# A nanobody against a Sphingobacterium S24/S26 peptidase-domain protein

The site on this target, a peptidase S24/S26A/S26B/S26C domain-containing protein from Sphingobacterium, mixes aromatic and aliphatic side chains with charged ones, mostly on strands and loops. A binder has to cover the greasy parts without burying polar groups that it cannot pair. Every structure here is computed, as is every judgement of whether a change helps or harms binding; nothing is measured.

Target (possibly a single domain of the protein): MLKLTTTPSKSNVKAKCHYFEAQGNSMNNGKIYNAITDGMVLQCSEVPKDEWSAKIPELIAFSCVFMMYDGDIILKSVYYVSQDCKTITLRSLNSNKKEYPDFEIELANVRTVYIVDKRVI

Starting nanobody: QVQLVEYGGGSVQAGGYLRLSCVASGSIDDLAVLGWYRQAPGKERELVASIKLHGYTIYADSVKGRFTISRDNAKNTVYLQMNSLKPEDTAVYYCAAAYEGFPGDPYWGQGTQVTVSS

Backbone model:
Amino acid sequence: MLKLTTTPSKSNVKAKCHYFEAQGNSMNNGKIYNAITDGMVLQCSEVPKDEWSAKIPELIAFSCVFMMYDGDIILKSVYYVSQDCKTITLRSLNSNKKEYPDFEIELANVRTVYIVDKRVI
Amino acid sequence: QVQLVEYGGGSVQAGGYLRLSCVASGSIDDLAVLGWYRQAPGKERELVASIKLHGYTIYADSVKGRFTISRDNAKNTVYLQMNSLKPEDTAVYYCAAAYEGFPGDPYWGQGTQVTVSS
């Protein structure tokens, strides 16, 4: 799960910064270099919608936040992007596939895409 | 800590072939992004090719159809097969690697010179 936080972001820089607070353990693989633990604050950058077709395939292997039109906010790693760039397969970094299975989303159902730039705390 | 060592650079005439290898040492089991970059004198370092999870590949337009990136996970090695070389391919070629997770500075090799003469 993911909770949106609106802690102050820099305004008027070339890349807008947004902050999200991670919830749960789906992205906690226990590894210091990439684990996202419960309560961790993430600095994120929005991928503008007019850039999606060019940039979404480049997000493979990166952690991203997807804000869905139905209100869900999803934090996952991008595992695969379909050739037509209409579907994305997402995965949890936690290897417990019983609890955190891979799943597919349709970009048509996504309101906003963020890339996670770094962990803050 | 990932250490990367490039092999296979050298001089070749236009139309020739080279194969670069990049051998990773240390812990690379979770490396999800591997790539080759190049930098010619007076130019910025540019992506040549990358290979990601499950074999997804990206190529610069200038090398599409001539270069092929591949990886051998059992040997912790990434390759760049360079065919139909042109003088404008002359550059220092760098291997790069990153963990799954975040964009940021990848780990870099020290680079290998490729020189293509007319």

Residues are numbered sequentially along each chain, not by an antibody scheme. Each mutant is made from, and compared with, the best design so far, called the reference. All changes are in the binder.

1. Introduced into the binder, H54F/F102S is predicted to compromise affinity. In the reference, His54 of CDR2 hydrogen-bonds to the backbone of target Tyr79 and rests against Tyr79 and Tyr80. Phe102 of CDR3 covers target Asn34, Ile36, Val116 and Arg119. Phenylalanine cannot form histidine's side-chain bond, and serine offers little nonpolar surface. The mutant cannot be placed reliably on the target, and either change could be responsible.

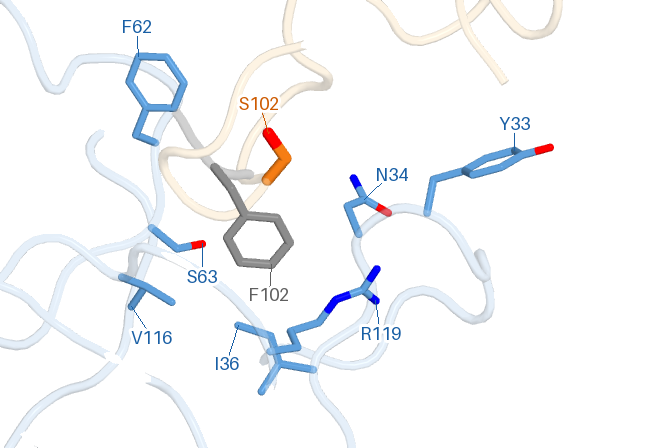
F102S near target Asn34, Ile36, Val116 and Arg119, with the old side chain gray, the new one orange and target residues blue. Throughout, dashed lines are the polar contacts of just the one model drawn; only those that persist from model to model count as bonds in the text.

2. One would expect L53I/Y99W to bind much more weakly than the reference. Leu53 in CDR2 touches target Ala61 and Tyr79, while Tyr99 in CDR3 leans on target Tyr33. Both changes look conservative, but isoleucine branches nearer the backbone and tryptophan needs more room. No dependable complex emerges to show which matters.

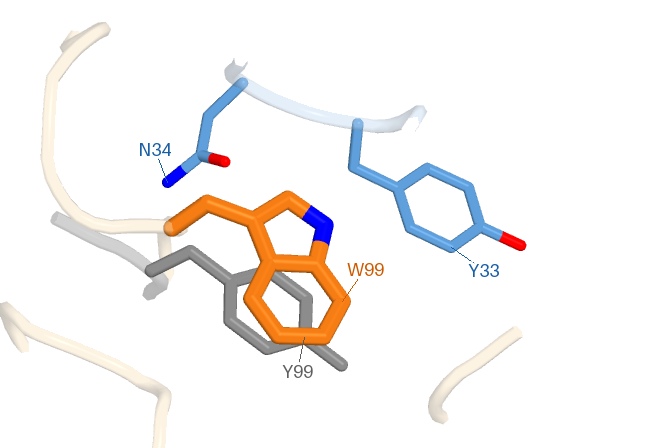
Y99W beside target Tyr33 and Asn34.

3. With K52F introduced, predicted affinity falls sharply. Lys52 in CDR2 hydrogen-bonds to the backbone of target Glu58 and Ile60 and also lies against Ile60. An aromatic ring could supply nonpolar contact, but it lacks lysine's amino group and flexibility. That probably explains the loss, although the mutant's binding position is uncertain.

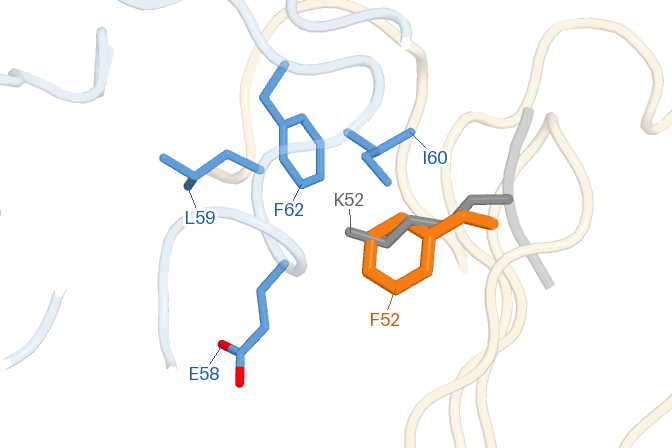
K52F near target Glu58, Leu59, Ile60 and Phe62.

4. The predicted outcome for Y56R/E100D/P103A is a large loss of affinity. Tyr56 in CDR2 contacts target Pro57 and Ile60, and Pro103 in CDR3 contacts target Phe62 and Ile115. Glu100, also in CDR3, forms a salt bridge with target Arg91 and a hydrogen bond with Ser77. Aspartate may be too short for these partners, and alanine gives up proline's rigidity. Without a trustworthy model, the three effects cannot be separated.

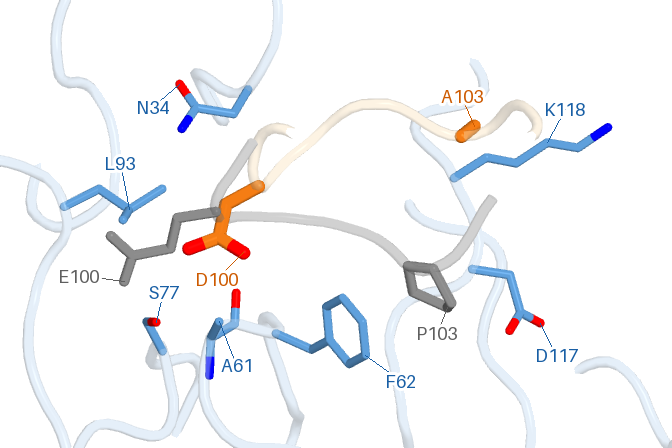
E100D and P103A laid onto the reference pose, near target Asn34, Phe62, Ser77 and Leu93.

5. If you make Y56R alone, predicted binding goes down steeply, and again no clear complex forms. This change is therefore damaging enough by itself, which leaves the other two in mutant 4 unjudged. In this reference, the tyrosine ring may suit the nonpolar target residues Pro57 and Ile60 better than a flexible, charged side chain does.

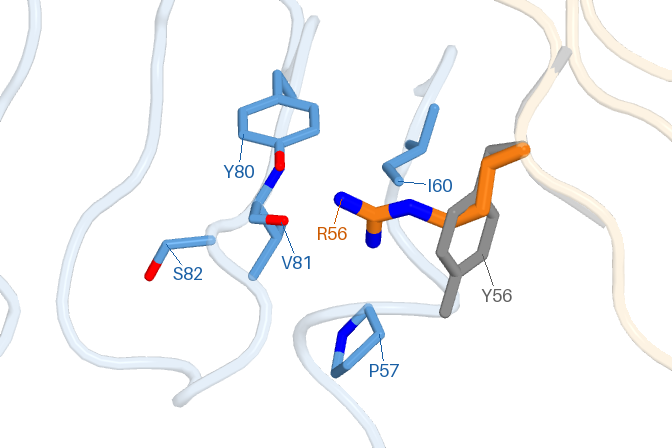
Y56R laid onto the reference pose, near target Pro57, Ile60 and Tyr80.

6. The computed verdict on K52Y/Y99I is greatly reduced binding, with no convincing placement. Tyrosine has a hydrogen-bond donor, but its geometry differs from that of Lys52, which reaches the target backbone at Glu58 and Ile60. The result fits mutant 3, though removing the ring of Tyr99 from target Tyr33 may also contribute.

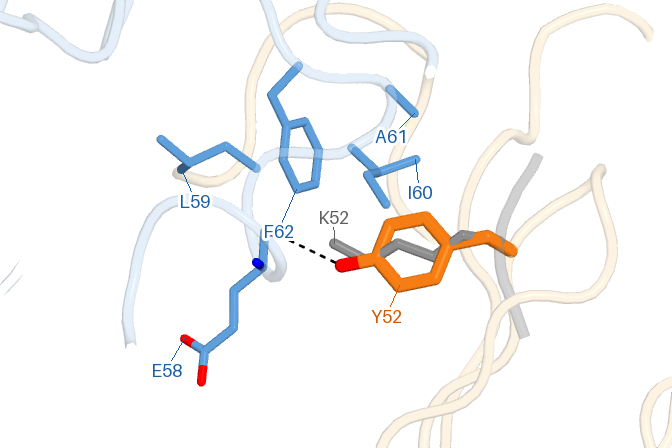
K52Y near target Glu58, Ile60 and Phe62.

7. Introduced into the binder, F102L gives a lower predicted affinity. Leucine keeps the contacts with target Asn34 and Arg119 but loses those with Ile36 and Val116. Hydrophobicity alone seems insufficient: this patch appears to need the reach and breadth of a ring.

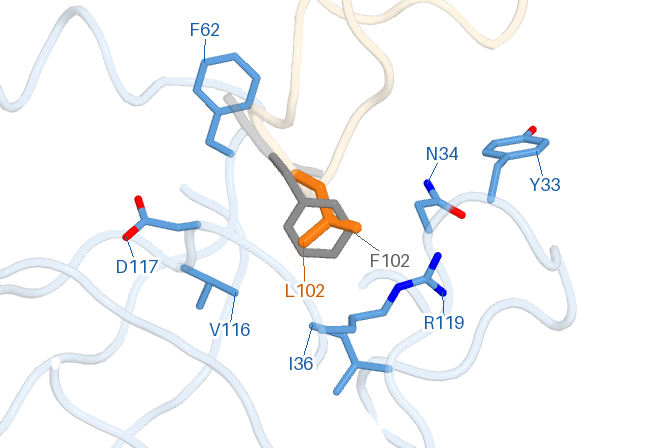
F102L near target Asn34, Ile36, Val116 and Arg119.

8. One would expect Y99L/E100L to bind far less tightly than the reference. Leucine at 100 might still touch target Ala61 and Leu93, as glutamate does, but its side chain cannot pair with Arg91 or Ser77. Position 99 also loses its ring beside target Tyr33. The complex is too uncertain to divide the blame.

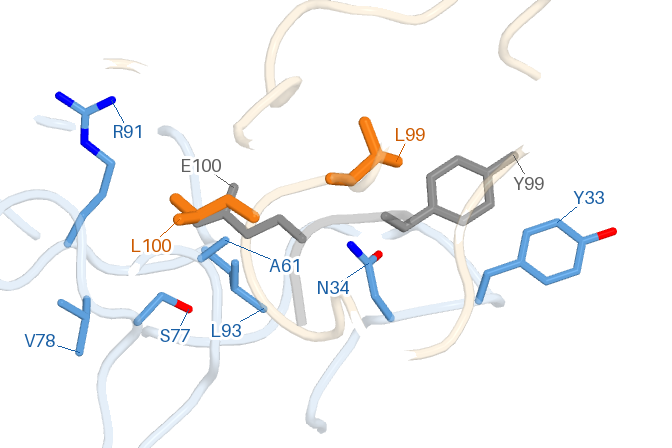
E100L and Y99L near target Tyr33, Ser77, Arg91 and Leu93.

9. With H54G/Y99E/P103F introduced, predicted affinity drops heavily. Glycine removes the side chain facing target Tyr79 and Tyr80, glutamate brings a charge beside target Tyr33, and phenylalanine adds bulk near target Phe62 and Ile115. No binding mode is well defined, so the result says little about any one change.

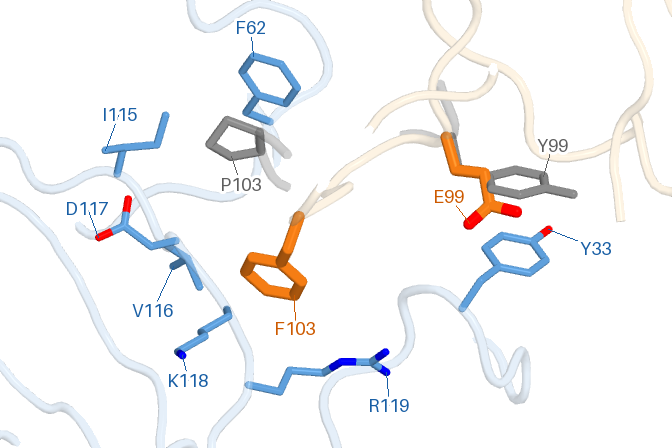
P103F and Y99E laid onto the reference pose, near target Tyr33, Phe62 and Ile115.

10. For L53Y/H54L, the prediction is a loss of affinity. Tyr53 keeps leucine's contacts with target Ala61 and Tyr79 and adds hydrogen bonds to the backbone of Ala61 and Val78. Leu54 still touches Tyr79, but loses both the hydrogen bond to it and the contact with Tyr80. The cost at 54 plausibly outweighs any gain at 53.

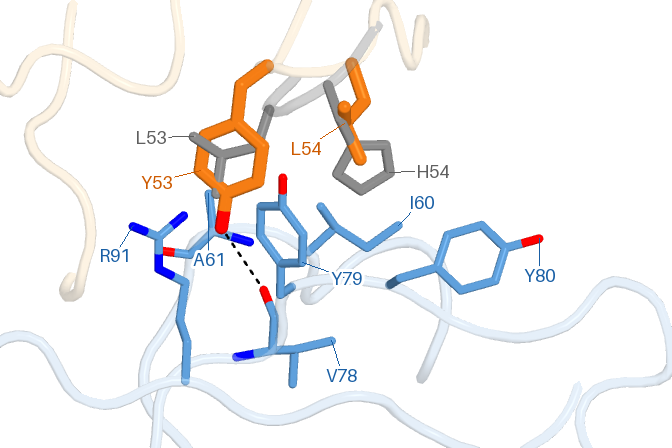
L53Y and H54L near target Ala61, Val78, Tyr79 and Tyr80.

11. If you make K52W/G101I, computed binding goes down markedly, and the binder finds no settled position. Tryptophan is another ring in place of Lys52. Gly101 in CDR3 pairs its backbone with that of target Ala61 and Ser63, a close approach that a branched side chain could obstruct. Either change may be enough.

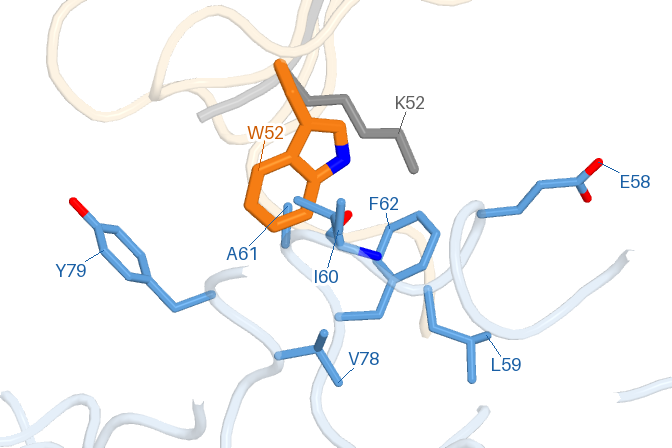
K52W laid onto the reference pose, near target Glu58, Ile60 and Phe62.

12. The computed verdict on A32T/L53I/G101F is much weaker binding. Ala32 in CDR1 only grazes target Ala61, which Leu53 and Gly101 also contact, so the mutant may crowd that spot. Bulk at 101 is a suspect again, but L53I also appears in mutant 2, and there is no reliable complex to inspect.

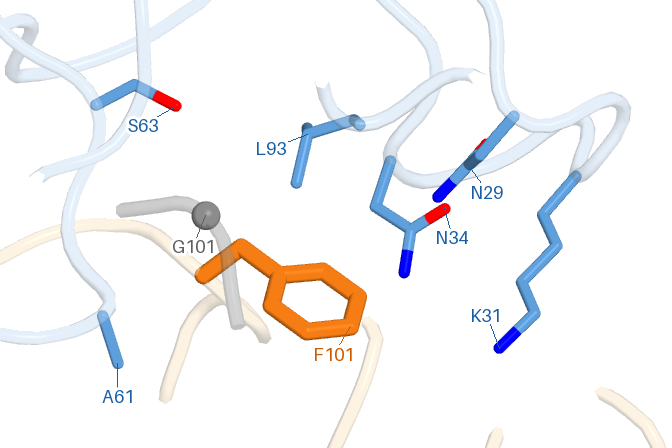
G101F near target Asn34, Ala61 and Ser63.

13. Introduced into the binder, P103F/P106F improves predicted affinity. Phe103 keeps proline's contacts with target Phe62 and Ile115 and extends to Lys55 and Leu59. Phe106 in CDR3 reaches target Phe62, where Pro106 had no lasting contact. Elsewhere, binder Leu47 meets target Glu58, and Tyr56 gains contact with target Tyr80 and a hydrogen bond to the Val81 backbone. Binder Asp30 loses its bonds to target Lys31 and Tyr33, and Leu53 leaves target Ala61. Greater nonpolar burial is the likely benefit, though neither change is tested alone. This mutant becomes the reference.

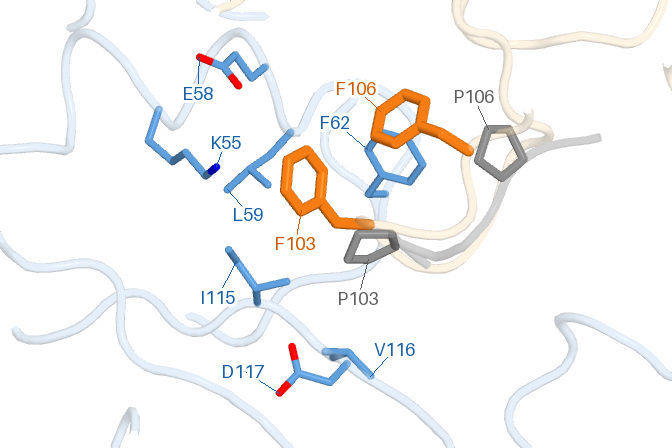
P103F and P106F near target Lys55, Leu59, Phe62 and Ile115.

14. One would expect K52F/L53Y/Y99E to bind much more weakly than the new reference. There, Leu53 has no persistent contact and Tyr99 only brushes target Phe62, whereas Lys52 still bonds to the target backbone at Glu58 and Ile60. The mutant's position is unresolved, but K52F is the leading suspect, given mutant 3.

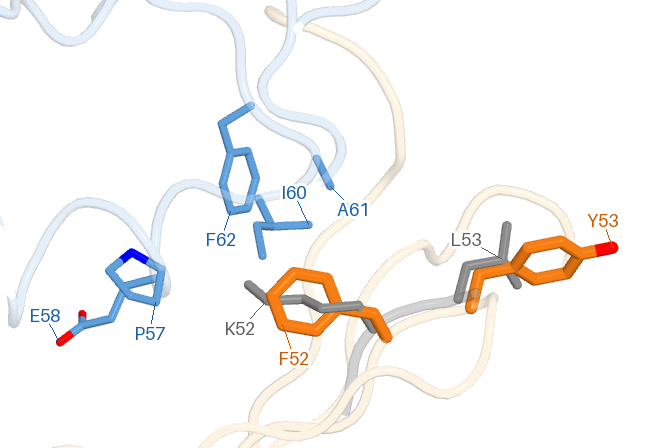
K52F and L53Y laid onto the reference pose, near target Glu58, Ile60 and Ala61.

15. With L53Y/Y99E/F102R introduced, predicted affinity rises, and the binder shifts on the target. Tyr53 now lies against target Ile60, Ala61 and Tyr79, and Glu99 against target Tyr33. Position 102 leaves the Ile36 and Val116 patch: Arg102 instead pairs its backbone with target Ala61 and Ser63 and touches Phe62. Binder Ile28 gains target Tyr33, Val33 moves from target Phe62 to Ile60, and Tyr37 hydrogen-bonds to target Glu58, which loses its contact with Leu47 and its bond to Lys52. The gain may come from this reseating as a whole, and all three changes are carried forward.

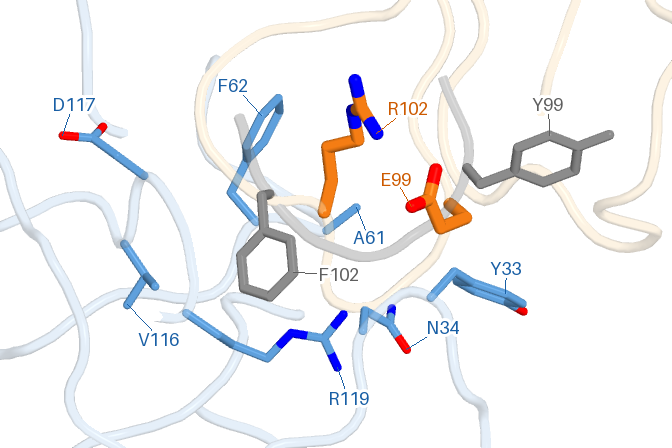
F102R and Y99E near target Tyr33, Ala61, Phe62 and Val116.

16. The predicted outcome for G104A is a large loss of affinity. Gly104 in CDR3 shares a backbone hydrogen bond with target Val116, whereas Ala104 only touches Ile115. Binder Gly101 also loses its bond to target Ser63, Val33 its contact with Ile60, and Tyr37 its bond to Glu58. Leu47 and Lys52 regain earlier contacts, but evidently not enough to compensate. One added methyl group seems to disturb the loop's backbone pairing.

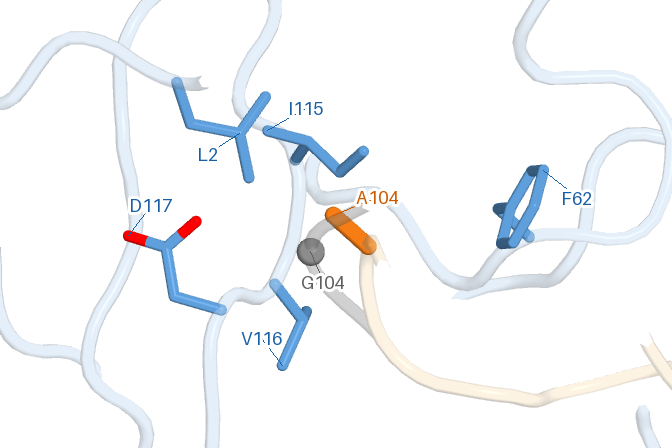
G104A near target Phe62, Ile115 and Val116.

17. If you make Y56R in the current reference, predicted binding goes up, and the change is kept. Arginine lies against target Tyr80 as tyrosine did, while binder Tyr53 loses its contact with target Ala61. These contacts do not explain the gain. Position 56 no longer faces target Pro57 and Ile60, however, which may be why the outcome differs from mutant 5.

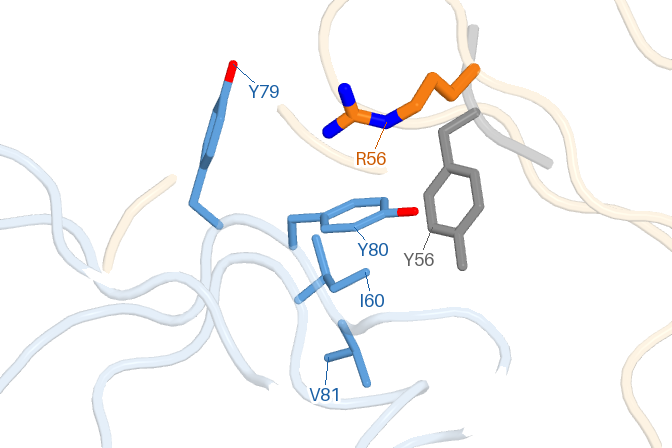
Y56R near target Ile60, Tyr79 and Tyr80.

The best design overall is mutant 17, which carries L53Y/Y56R/Y99E/F102R/P103F/P106F. It is predicted to bind far better than the start, with a confidently modelled interface.

Final nanobody: QVQLVEYGGGSVQAGGYLRLSCVASGSIDDLAVLGWYRQAPGKERELVASIKYHGRTIYADSVKGRFTISRDNAKNTVYLQMNSLKPEDTAVYYCAAAEEGRFGDFYWGQGTQVTVSS

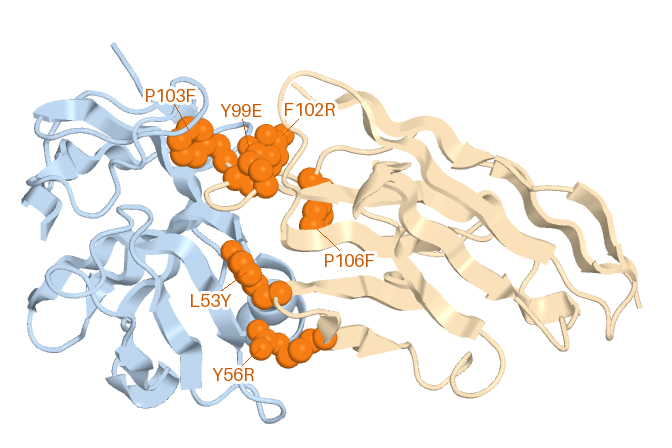
The final complex, with the target pale blue, the binder pale orange and side chains that differ from the start shown as orange spheres.

## What the predictions favor

The predictions favor a CDR3 that pairs its backbone with the target. Binder Gly101 and Arg102 bond to target Ala61 and Ser63, and Gly104 to Val116. Keep both glycines; the evidence is direct for 104 and only suggestive for 101. Keep Glu100 for its salt bridge with target Arg91, although it is never changed alone.

The target patch of Asn34, Ile36, Val116 and Arg119 appears to want an aromatic ring. Phe102 supplies it at the start and Phe103 in the final design, which may be why arginine is acceptable at 102 once 103 is phenylalanine. Binder Phe106 adds a ring against target Phe62.

In CDR2, the models favor Lys52 against target Ile60, Tyr53 across Ile60 and Tyr79, and a hydrogen-bonding His54 at Tyr79. Arginine at 56 is favored only in the later setting, beside target Tyr80. Avoid aromatic residues at 52, bulk at the two glycines, and changes that leave the Ile36 and Val116 patch without a ring.